A glutamate on a helix of bacterial ribosomal protein uL22 sits beneath a nanobody's CDR2 loop, collecting hydrogen bonds from its backbone. Nearby lie more acidic residues and a hydrophobic patch. What should a binder bring to such a surface?

The target: MEAKAIEKYIRISPRKVKYVIDIVKKKPVEEAIGILSLTPNRAAVYVKKAIQSASANATENFKEYKVAEDDLVIKEIYVNEGPTLKRFKPRARGRADRVLKRTSHITVLVSDENKKNLVKKGKKSNVKNKQSKKEAKV

The starting nanobody: QVQLQESGGGLVQAGGSLRLSCAASGSSFGKFMFGWYRQAPGKQRELVAVIGKRSAVYADSVKGRFTISRDNAKNTVYLQMDSLRPEDTAVYYCNAQHFINAGLNYWGQGTQVTVSS

Predicted starting complex, target first:
Amino acid sequence: MEAKAIEKYIRISPRKVKYVIDIVKKKPVEEAIGILSLTPNRAAVYVKKAIQSASANATENFKEYKVAEDDLVIKEIYVNEGPTLKRFKPRARGRADRVLKRTSHITVLVSDENKKNLVKKGKKSNVKNKQSKKEAKV
Amino acid sequence: QVQLQESGGGLVQAGGSLRLSCAASGSSFGKFMFGWYRQAPGKQRELVAVIGKRSAVYADSVKGRFTISRDNAKNTVYLQMDSLRPEDTAVYYCNAQHFINAGLNYWGQGTQVTVSS
Repeated sequence: MEAKAIEKYIRISPRKVKYVIDIVKKKPVEEAIGILSLTPNRAAVYVKKAIQSASANATENFKEYKVAEDDLVIKEIYVNEGPTLKRFKPRARGRADRVLKRTSHITVLVSDENKKNLVKKGKKSNVKNKQSKKEAKV
Repeated sequence: QVQLQESGGGLVQAGGSLRLSCAASGSSFGKFMFGWYRQAPGKQRELVAVIGKRSAVYADSVKGRFTISRDNAKNTVYLQMDSLRPEDTAVYYCNAQHFINAGLNYWGQGTQVTVSS
């Protein structure tokens, strides 16, 4: 089960956002939020909000399954370039400063796959190869 | 709405220990992540530790010395502070942040921790 959120028109460059999302890729949502709370930049604030929005969508979309927020994992997170905003700031001295602001769109996909993945991880390595142990018997 | 009340601050010698408590009342305790922040005189407030339902994350400056915990039955969050140093002197604030709604963010009044050399 998956849910998505897109935070559009974030007034932070895609490059700055990319640094932050690389820290939290594929992590549990709860851990990612904690890490981003310790990251003291503006991009971390928006990345955290995007993750929270996707998590809210998951809990709302799957109420019947009672998906807990702490069961969610970040399946995908990426940033795309948004439009560049051009703005003139009026000034008291009759000057207008030209301001160019790059924007980003942050996409987050969260899933409760962690339950299945944990079960598969716990069972996959317990099969012993009997052939590698037999050579001494003969 | 959530009300937070810190306690357990005080004066302690370097190398000593303190345990801070944060009693939460109001809305659902289980829907919040909780953090401890601190602010020393003339410095900006900094996050020390944060705890969700299953995980905790710590600032590097306190890792290995401080332990955050929560008791869901008592609606209380703790910060066990060991091996205290004078630079840990600050006002410590409890924070509750809703897991998915960033607009729901609450603060306690703060408790003073003073570590003498």

That glutamate is the target's Glu30; numbering runs sequentially along each chain, without an antibody scheme. Every structure and binding change here is computed, not measured. Mutations are always in the binder, and each trial builds on the best design so far.

## Trial 1: positions 54 and 99

We begin with R54Y and F99D. In CDR2, Arg54 forms salt bridges with the target's Asp70 and Asp71; in CDR3, Phe99 rests against its Glu30 and Glu69. What happens to affinity?

Predicted affinity falls, and no reliable pose emerges. Removing a positive charge and adding a negative one probably suits this acidic surface poorly.

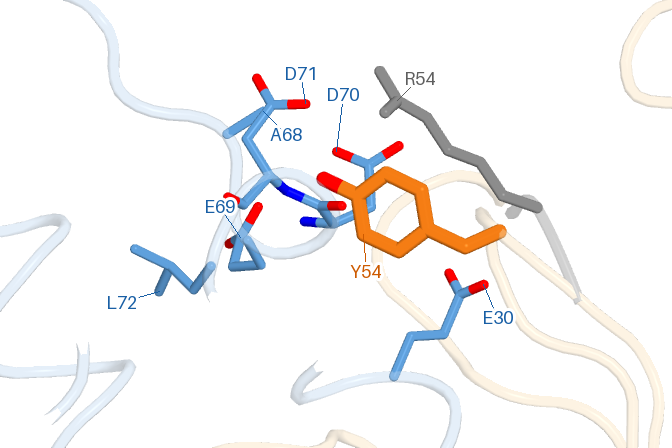
R54Y overlaid on the earlier pose near Glu30, Asp70 and Asp71, with the old side chain gray, the new one orange and target residues blue. The close-ups each come from a single predicted structure, whose polar contacts are dashed; the text counts only contacts that most of the models share.

## Trial 2: positions 55 and 99

Next come S55K and F99Y. The binder's Ser55 hydrogen-bonds to the target's Glu30, which Phe99 also touches. Is binding tightened or loosened?

Loosened, by the look of the prediction, with the placement uncertain. Lysine may be too long to replace serine's close hydrogen bond, or tyrosine's hydroxyl may not fit.

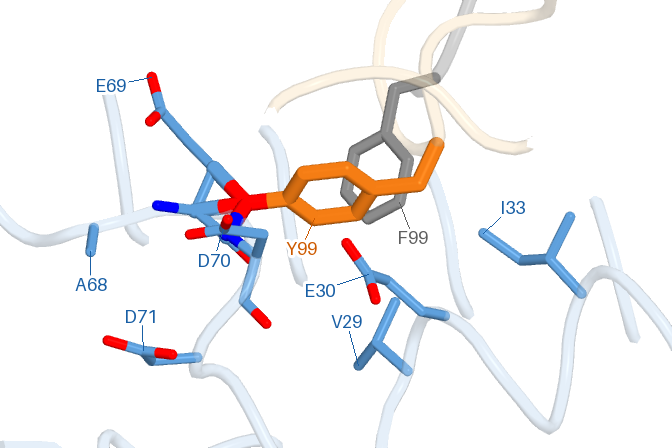
F99Y beside the target's Val29, Glu30, Ile33 and Glu69.

## Trial 3: positions 55 and 58

S55D replaces that same serine, while Y58E replaces a tyrosine that grazes the target's Leu38. Is the pair tolerated?

No, predicted affinity is lost, and the model cannot settle on a pose. Aspartate would face Glu30, so repulsion is plausible, though Y58E may contribute.

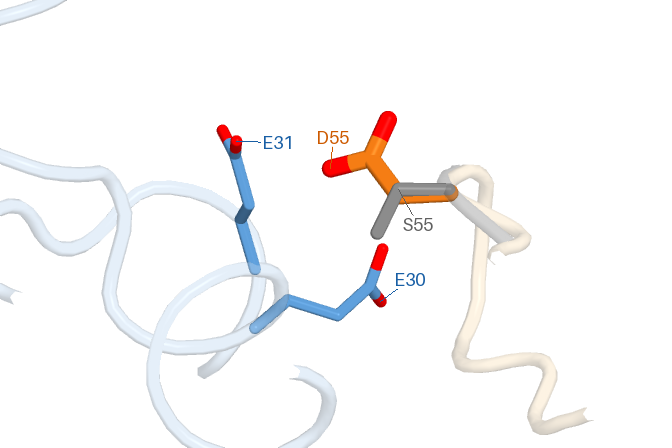
S55D overlaid on the earlier pose, by the target's Glu30 and Glu31.

## Trial 4: positions 33 and 58

Take M33K and Y58D. Met33, in CDR1, lies against the target's Ile33, and Tyr58 skims its Leu38. Your verdict: tighter, looser or the same?

Much looser in the model, with no trustworthy pose. Both mutations put charges beside hydrophobic residues, probably shedding water without finding a partner.

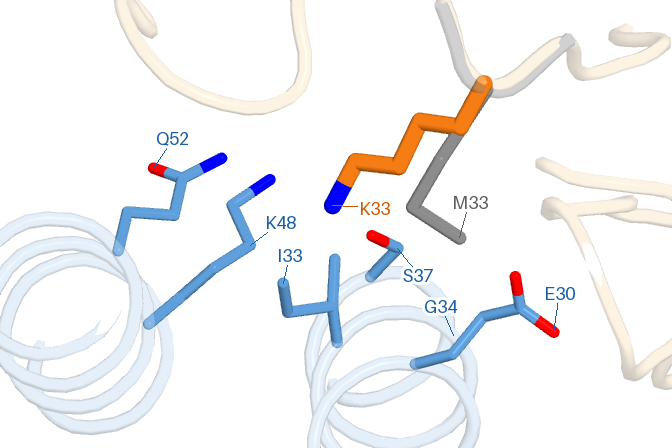
M33K overlaid on the earlier pose, near the target's Glu30, Ile33 and Gly34.

## Trial 5: positions 53 and 100

Now consider K53N and I100H. Lys53 touches the target's Asp70 and bonds through its backbone to Glu30. Ile100 sits against the target's Ser55, Ala56 and Glu69. Is this likely to harm binding?

No, it is predicted to help, and both mutations carry forward. Asn53 keeps lysine's contacts. His100 packs against the target's Gln52, Ser55 and Ala56 and hydrogen-bonds to Thr59. A ring that both packs and bonds may suit this partly polar patch, though neither mutation is tested alone.

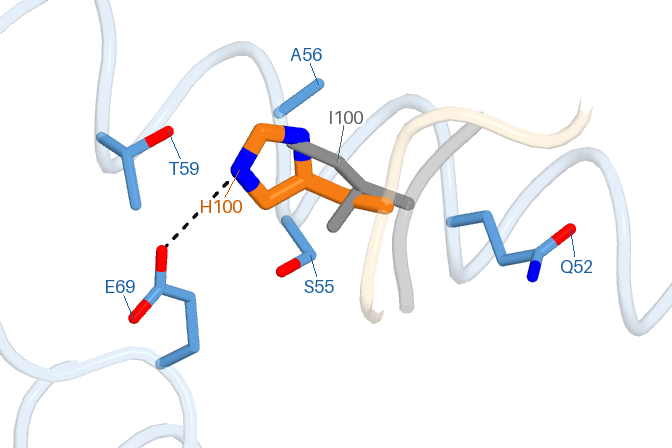
I100H among the target's Gln52, Ser55, Ala56 and Thr59.

## Trial 6: positions 52 and 100

G52T enlarges a glycine that only brushes the target's Glu30, and H100N replaces the histidine bonded to its Thr59. Does this variant retain less affinity than the best design so far?

Yes, far less is predicted. Thr52 packs on Glu30, and Asn100 hydrogen-bonds to the target's Ser55, Thr59 and Glu69. But the binder's Ser55 loses its backbone bond to Glu30, and Asn53 leaves Asp70. Branched threonine may displace CDR2; new hydrogen bonds guarantee nothing.

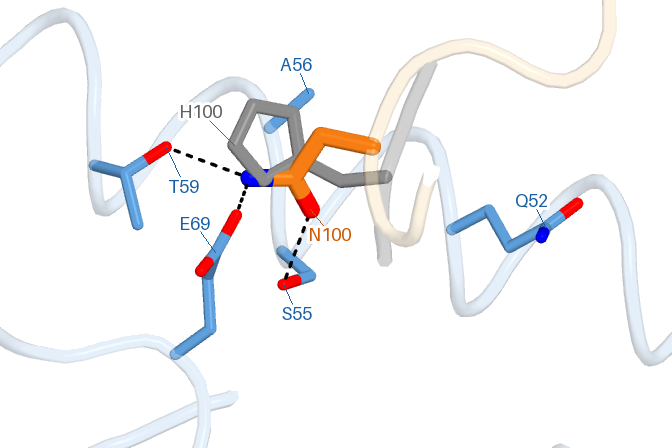
H100N beside the target's Ser55, Thr59 and Glu69.

## Trial 7: positions 33 and 52

Try M33F and G52R. Met33 now touches the target's Glu30 as well as Ile33, while Gly52 scarcely reaches Glu30. How does affinity change?

Predicted affinity falls steeply, and the pose is unresolved. Arginine's charge complements glutamate, but it or the rigid phenylalanine may lack room.

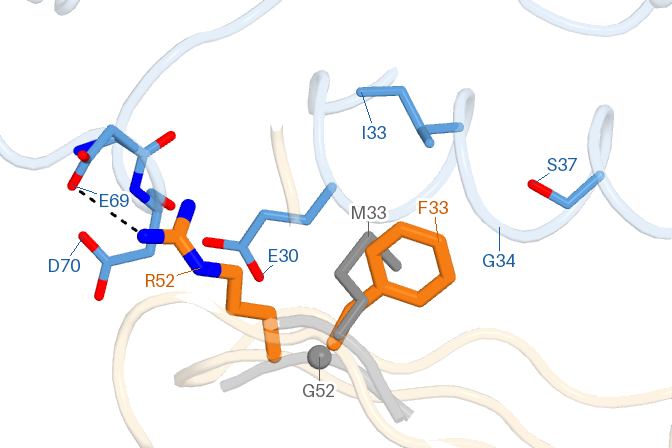
M33F and G52R around the target's Glu30, Ile33 and Gly34.

## Trial 8: positions 31 and 54

K31R alters a lysine salt-bridged to the target's Glu69, and R54D an arginine paired with its Asp71. Do they tighten or loosen binding?

They loosen it greatly in the prediction, leaving no dependable pose. K31R preserves charge, so suspicion falls on the aspartate placed beside Asp70 and Asp71.

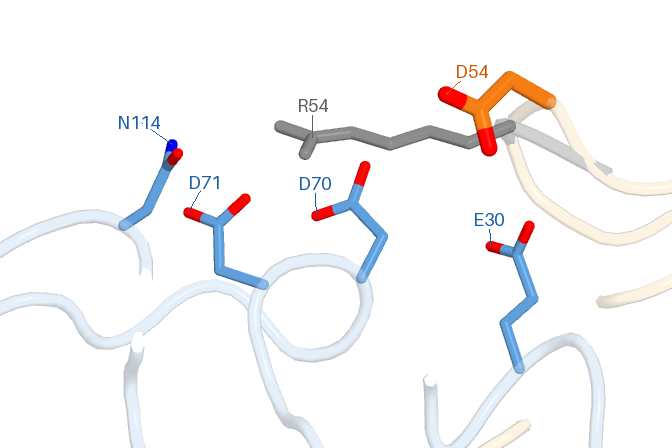
R54D overlaid on the earlier pose, near the target's Glu30, Asp70 and Asp71.

## Trial 9: positions 50 and 58

Here we have V50A and Y58W. Val50 covers the target's Gly34, and Tyr58 lies at the fringe of its Leu38. Can the interface absorb both?

No, the computed loss is large and the docking uncertain. Glycine leaves a shallow spot on a helix, which valine may fill better than alanine; tryptophan's bulk could also matter.

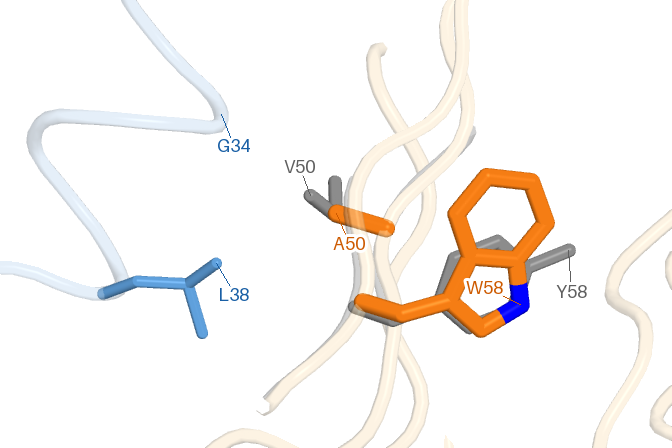
V50A and Y58W by the target's Gly34 and Leu38.

## Trial 10: positions 33 and 99

M33L and F99L both install leucine. Met33 contacts the target's Glu30 and Ile33, and Phe99 its Val29, Glu30 and Glu69. Tighter, looser or the same?

Looser, the model says. Leu33 keeps methionine's partners, but Leu99 misses Val29, suggesting that phenylalanine's reach is useful.

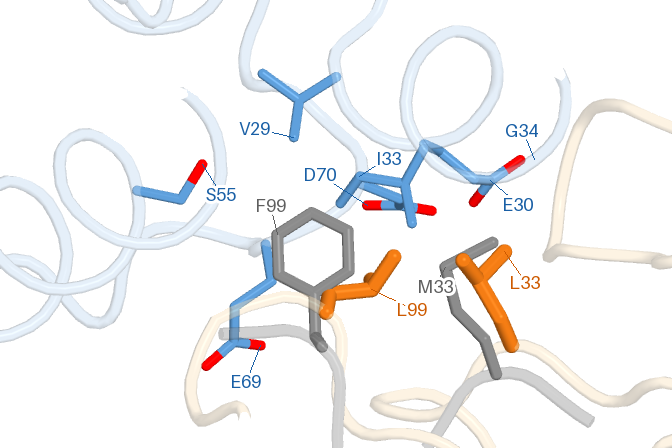
F99L and M33L near the target's Val29, Glu30, Ile33 and Glu69.

## Trial 11: positions 52 and 54

Pair G52L with R54D. Gly52 hardly touches the target's Glu30, and Arg54 bridges to its Asp71. Should we expect harm?

Yes, severe harm is predicted, with no credible pose. Both variants carrying Asp54 fare badly, consistent with repulsion, though leucine may also crowd the loop.

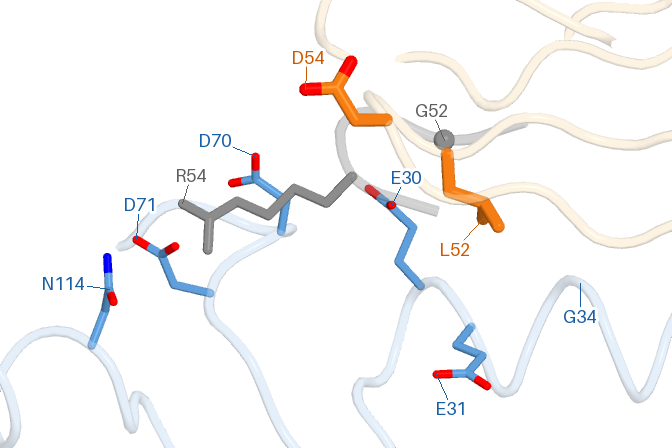
R54D and G52L overlaid on the earlier pose, near the target's Glu30, Asp70 and Asp71.

## Trial 12: positions 52 and 58

G52P and Y58W replace residues in faint contact with the target's Glu30 and Leu38, respectively. Is less affinity retained?

Yes, the model expects less. Pro52 packs on Glu30, while Trp58 still only skims Leu38. Despite gains elsewhere, Lys31 loses its bridge to Glu69 and Asn53 slips off Asp70. Proline's constrained backbone may shift the loop.

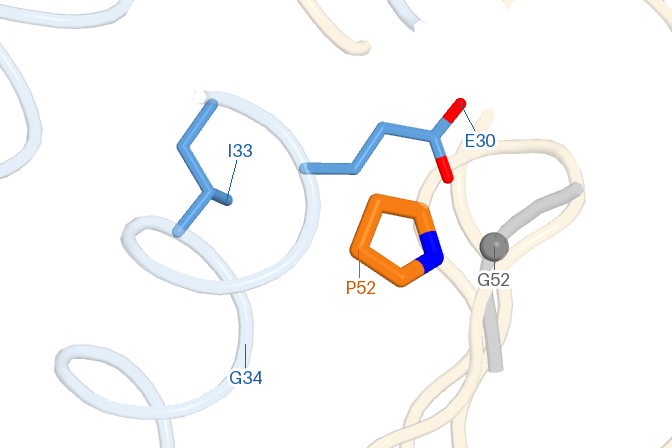
G52P beside the target's Glu30, Ile33 and Gly34.

## Trial 13: positions 52 and 100

Now G52Y and H100M. Gly52 sits just at the target's Glu30, and His100 bonds to its Thr59. Which way does affinity move?

Predicted affinity drops sharply. Tyr52 contacts Glu30, but Met33 and Phe99 lose it, as though pushed aside. Met100 packs against the target's Ala56, Thr59 and Glu69 without histidine's hydrogen bond. Either change could be responsible.

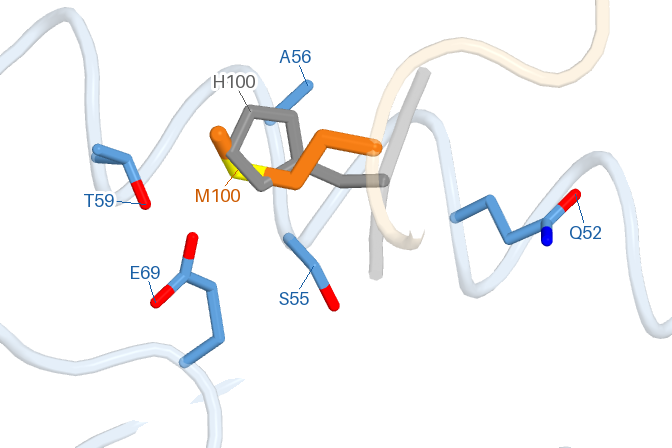
H100M near the target's Ala56, Thr59 and Glu69.

## Trial 14: positions 101 and 102

Further along CDR3 come N101Y and A102P. Asn101 has no lasting target contact, and Ala102 just reaches the target's Gln52. Is binding tightened or loosened?

Tightened, going by the prediction, so both are kept. Pro102 settles against Gln52, Tyr101 brushes the target's Ala56, and His100 gains a hydrogen bond to the target's Ser55. Proline may steady the loop, but tyrosine's share cannot be separated.

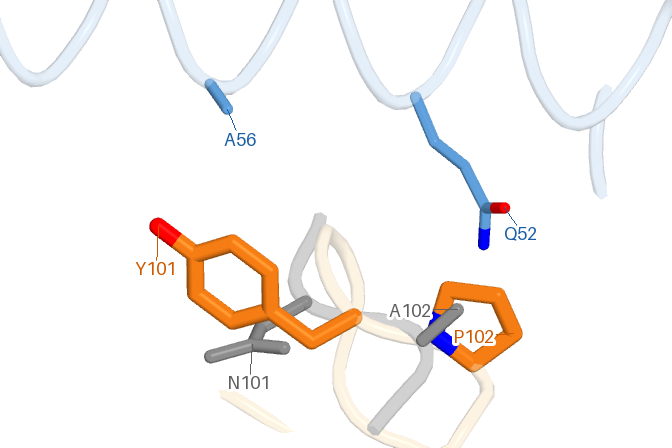
A102P and N101Y by the target's Gln52 and Ala56.

## Trial 15: positions 52 and 55

G52A and S55T each add a methyl group. Gly52 grazes the target's Glu30; the binder's Ser55 hydrogen-bonds to it and touches Glu31. Are they tolerated?

Yes, predicted affinity even improves, and both carry forward. Ala52 and Thr55 pack on Glu30, threonine preserves serine's bonds, and Asn53 adds a side-chain hydrogen bond to Glu30. These small additions seem to fill space that the larger replacements at position 52 may overfill.

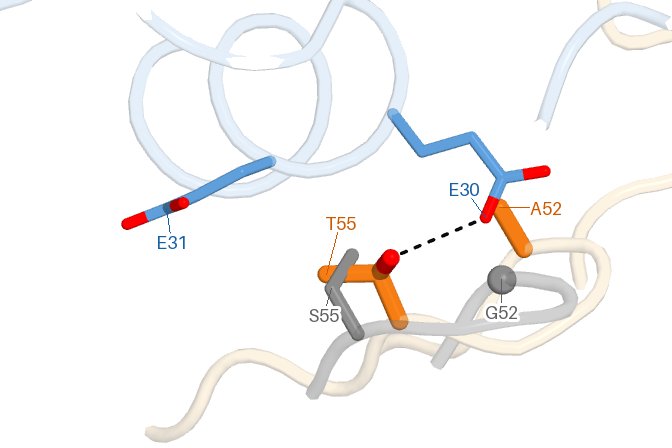
S55T and G52A beside the target's Glu30 and Glu31.

## Trial 16: positions 57 and 100

Consider V57L and H100V. Val57 lies on the target's Gly34, Ile35 and Leu38. His100 now hydrogen-bonds to the target's Ser55 and the backbone of Ala56. What is your verdict?

Far looser, as computed. Leu57 loses Leu38, and Val100 loses Thr59 and cannot make histidine's side-chain bonds. Asn53 and Arg54 also stop packing on Asp70, although Asn53 gains a hydrogen bond there. A poorer fit at either mutated position could explain the loss.

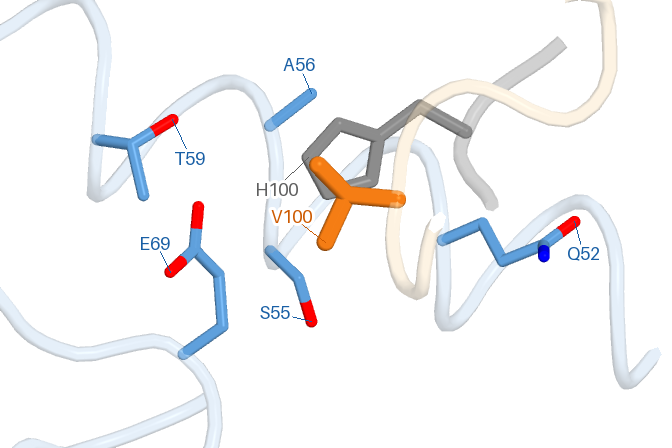
H100V among the target's Ser55, Ala56, Thr59 and Glu69.

## What the target wants

The overall best comes from trial 15, with G52A, K53N, S55T, I100H, N101Y and A102P. It has a confidently modelled interface and far better predicted binding than the start.

Its sequence: QVQLQESGGGLVQAGGSLRLSCAASGSSFGKFMFGWYRQAPGKQRELVAVIANRTAVYADSVKGRFTISRDNAKNTVYLQMDSLRPEDTAVYYCNAQHFHYPGLNYWGQGTQVTVSS

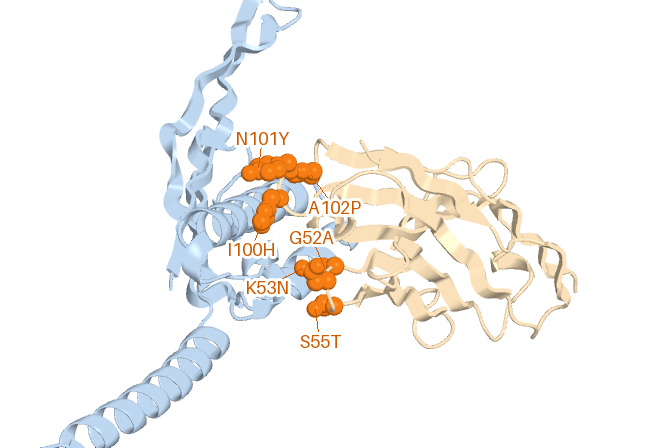
The final complex, with the target pale blue, the binder pale orange and side chains that differ from the start as orange spheres.

Because mutations come in pairs, preferences at single positions remain inferences. The predictions favor a CDR2 fitted closely around the target's Glu30: small Ala52, backbone hydrogen bonds from positions 53 to 55, and short polar side chains in Asn53 and Thr55. Positive Arg54 answers the target's Asp70 and Asp71.

They also favor hydrophobic Met33, Leu47, Val50 and Val57 over the target's stretch from Ile33 to Leu38. In CDR3, Gln97 bonds to the target's Lys48, aromatic Phe99 reaches its Val29 and Ile33, His100 packs and hydrogen-bonds around its Ser55 and Ala56, and Pro102 rests on its Gln52.

What should you avoid? The predictions argue against acids facing the target's acids, charges on its hydrophobic patch, anything larger than alanine at binder position 52, and giving up the rings of Phe99 and His100.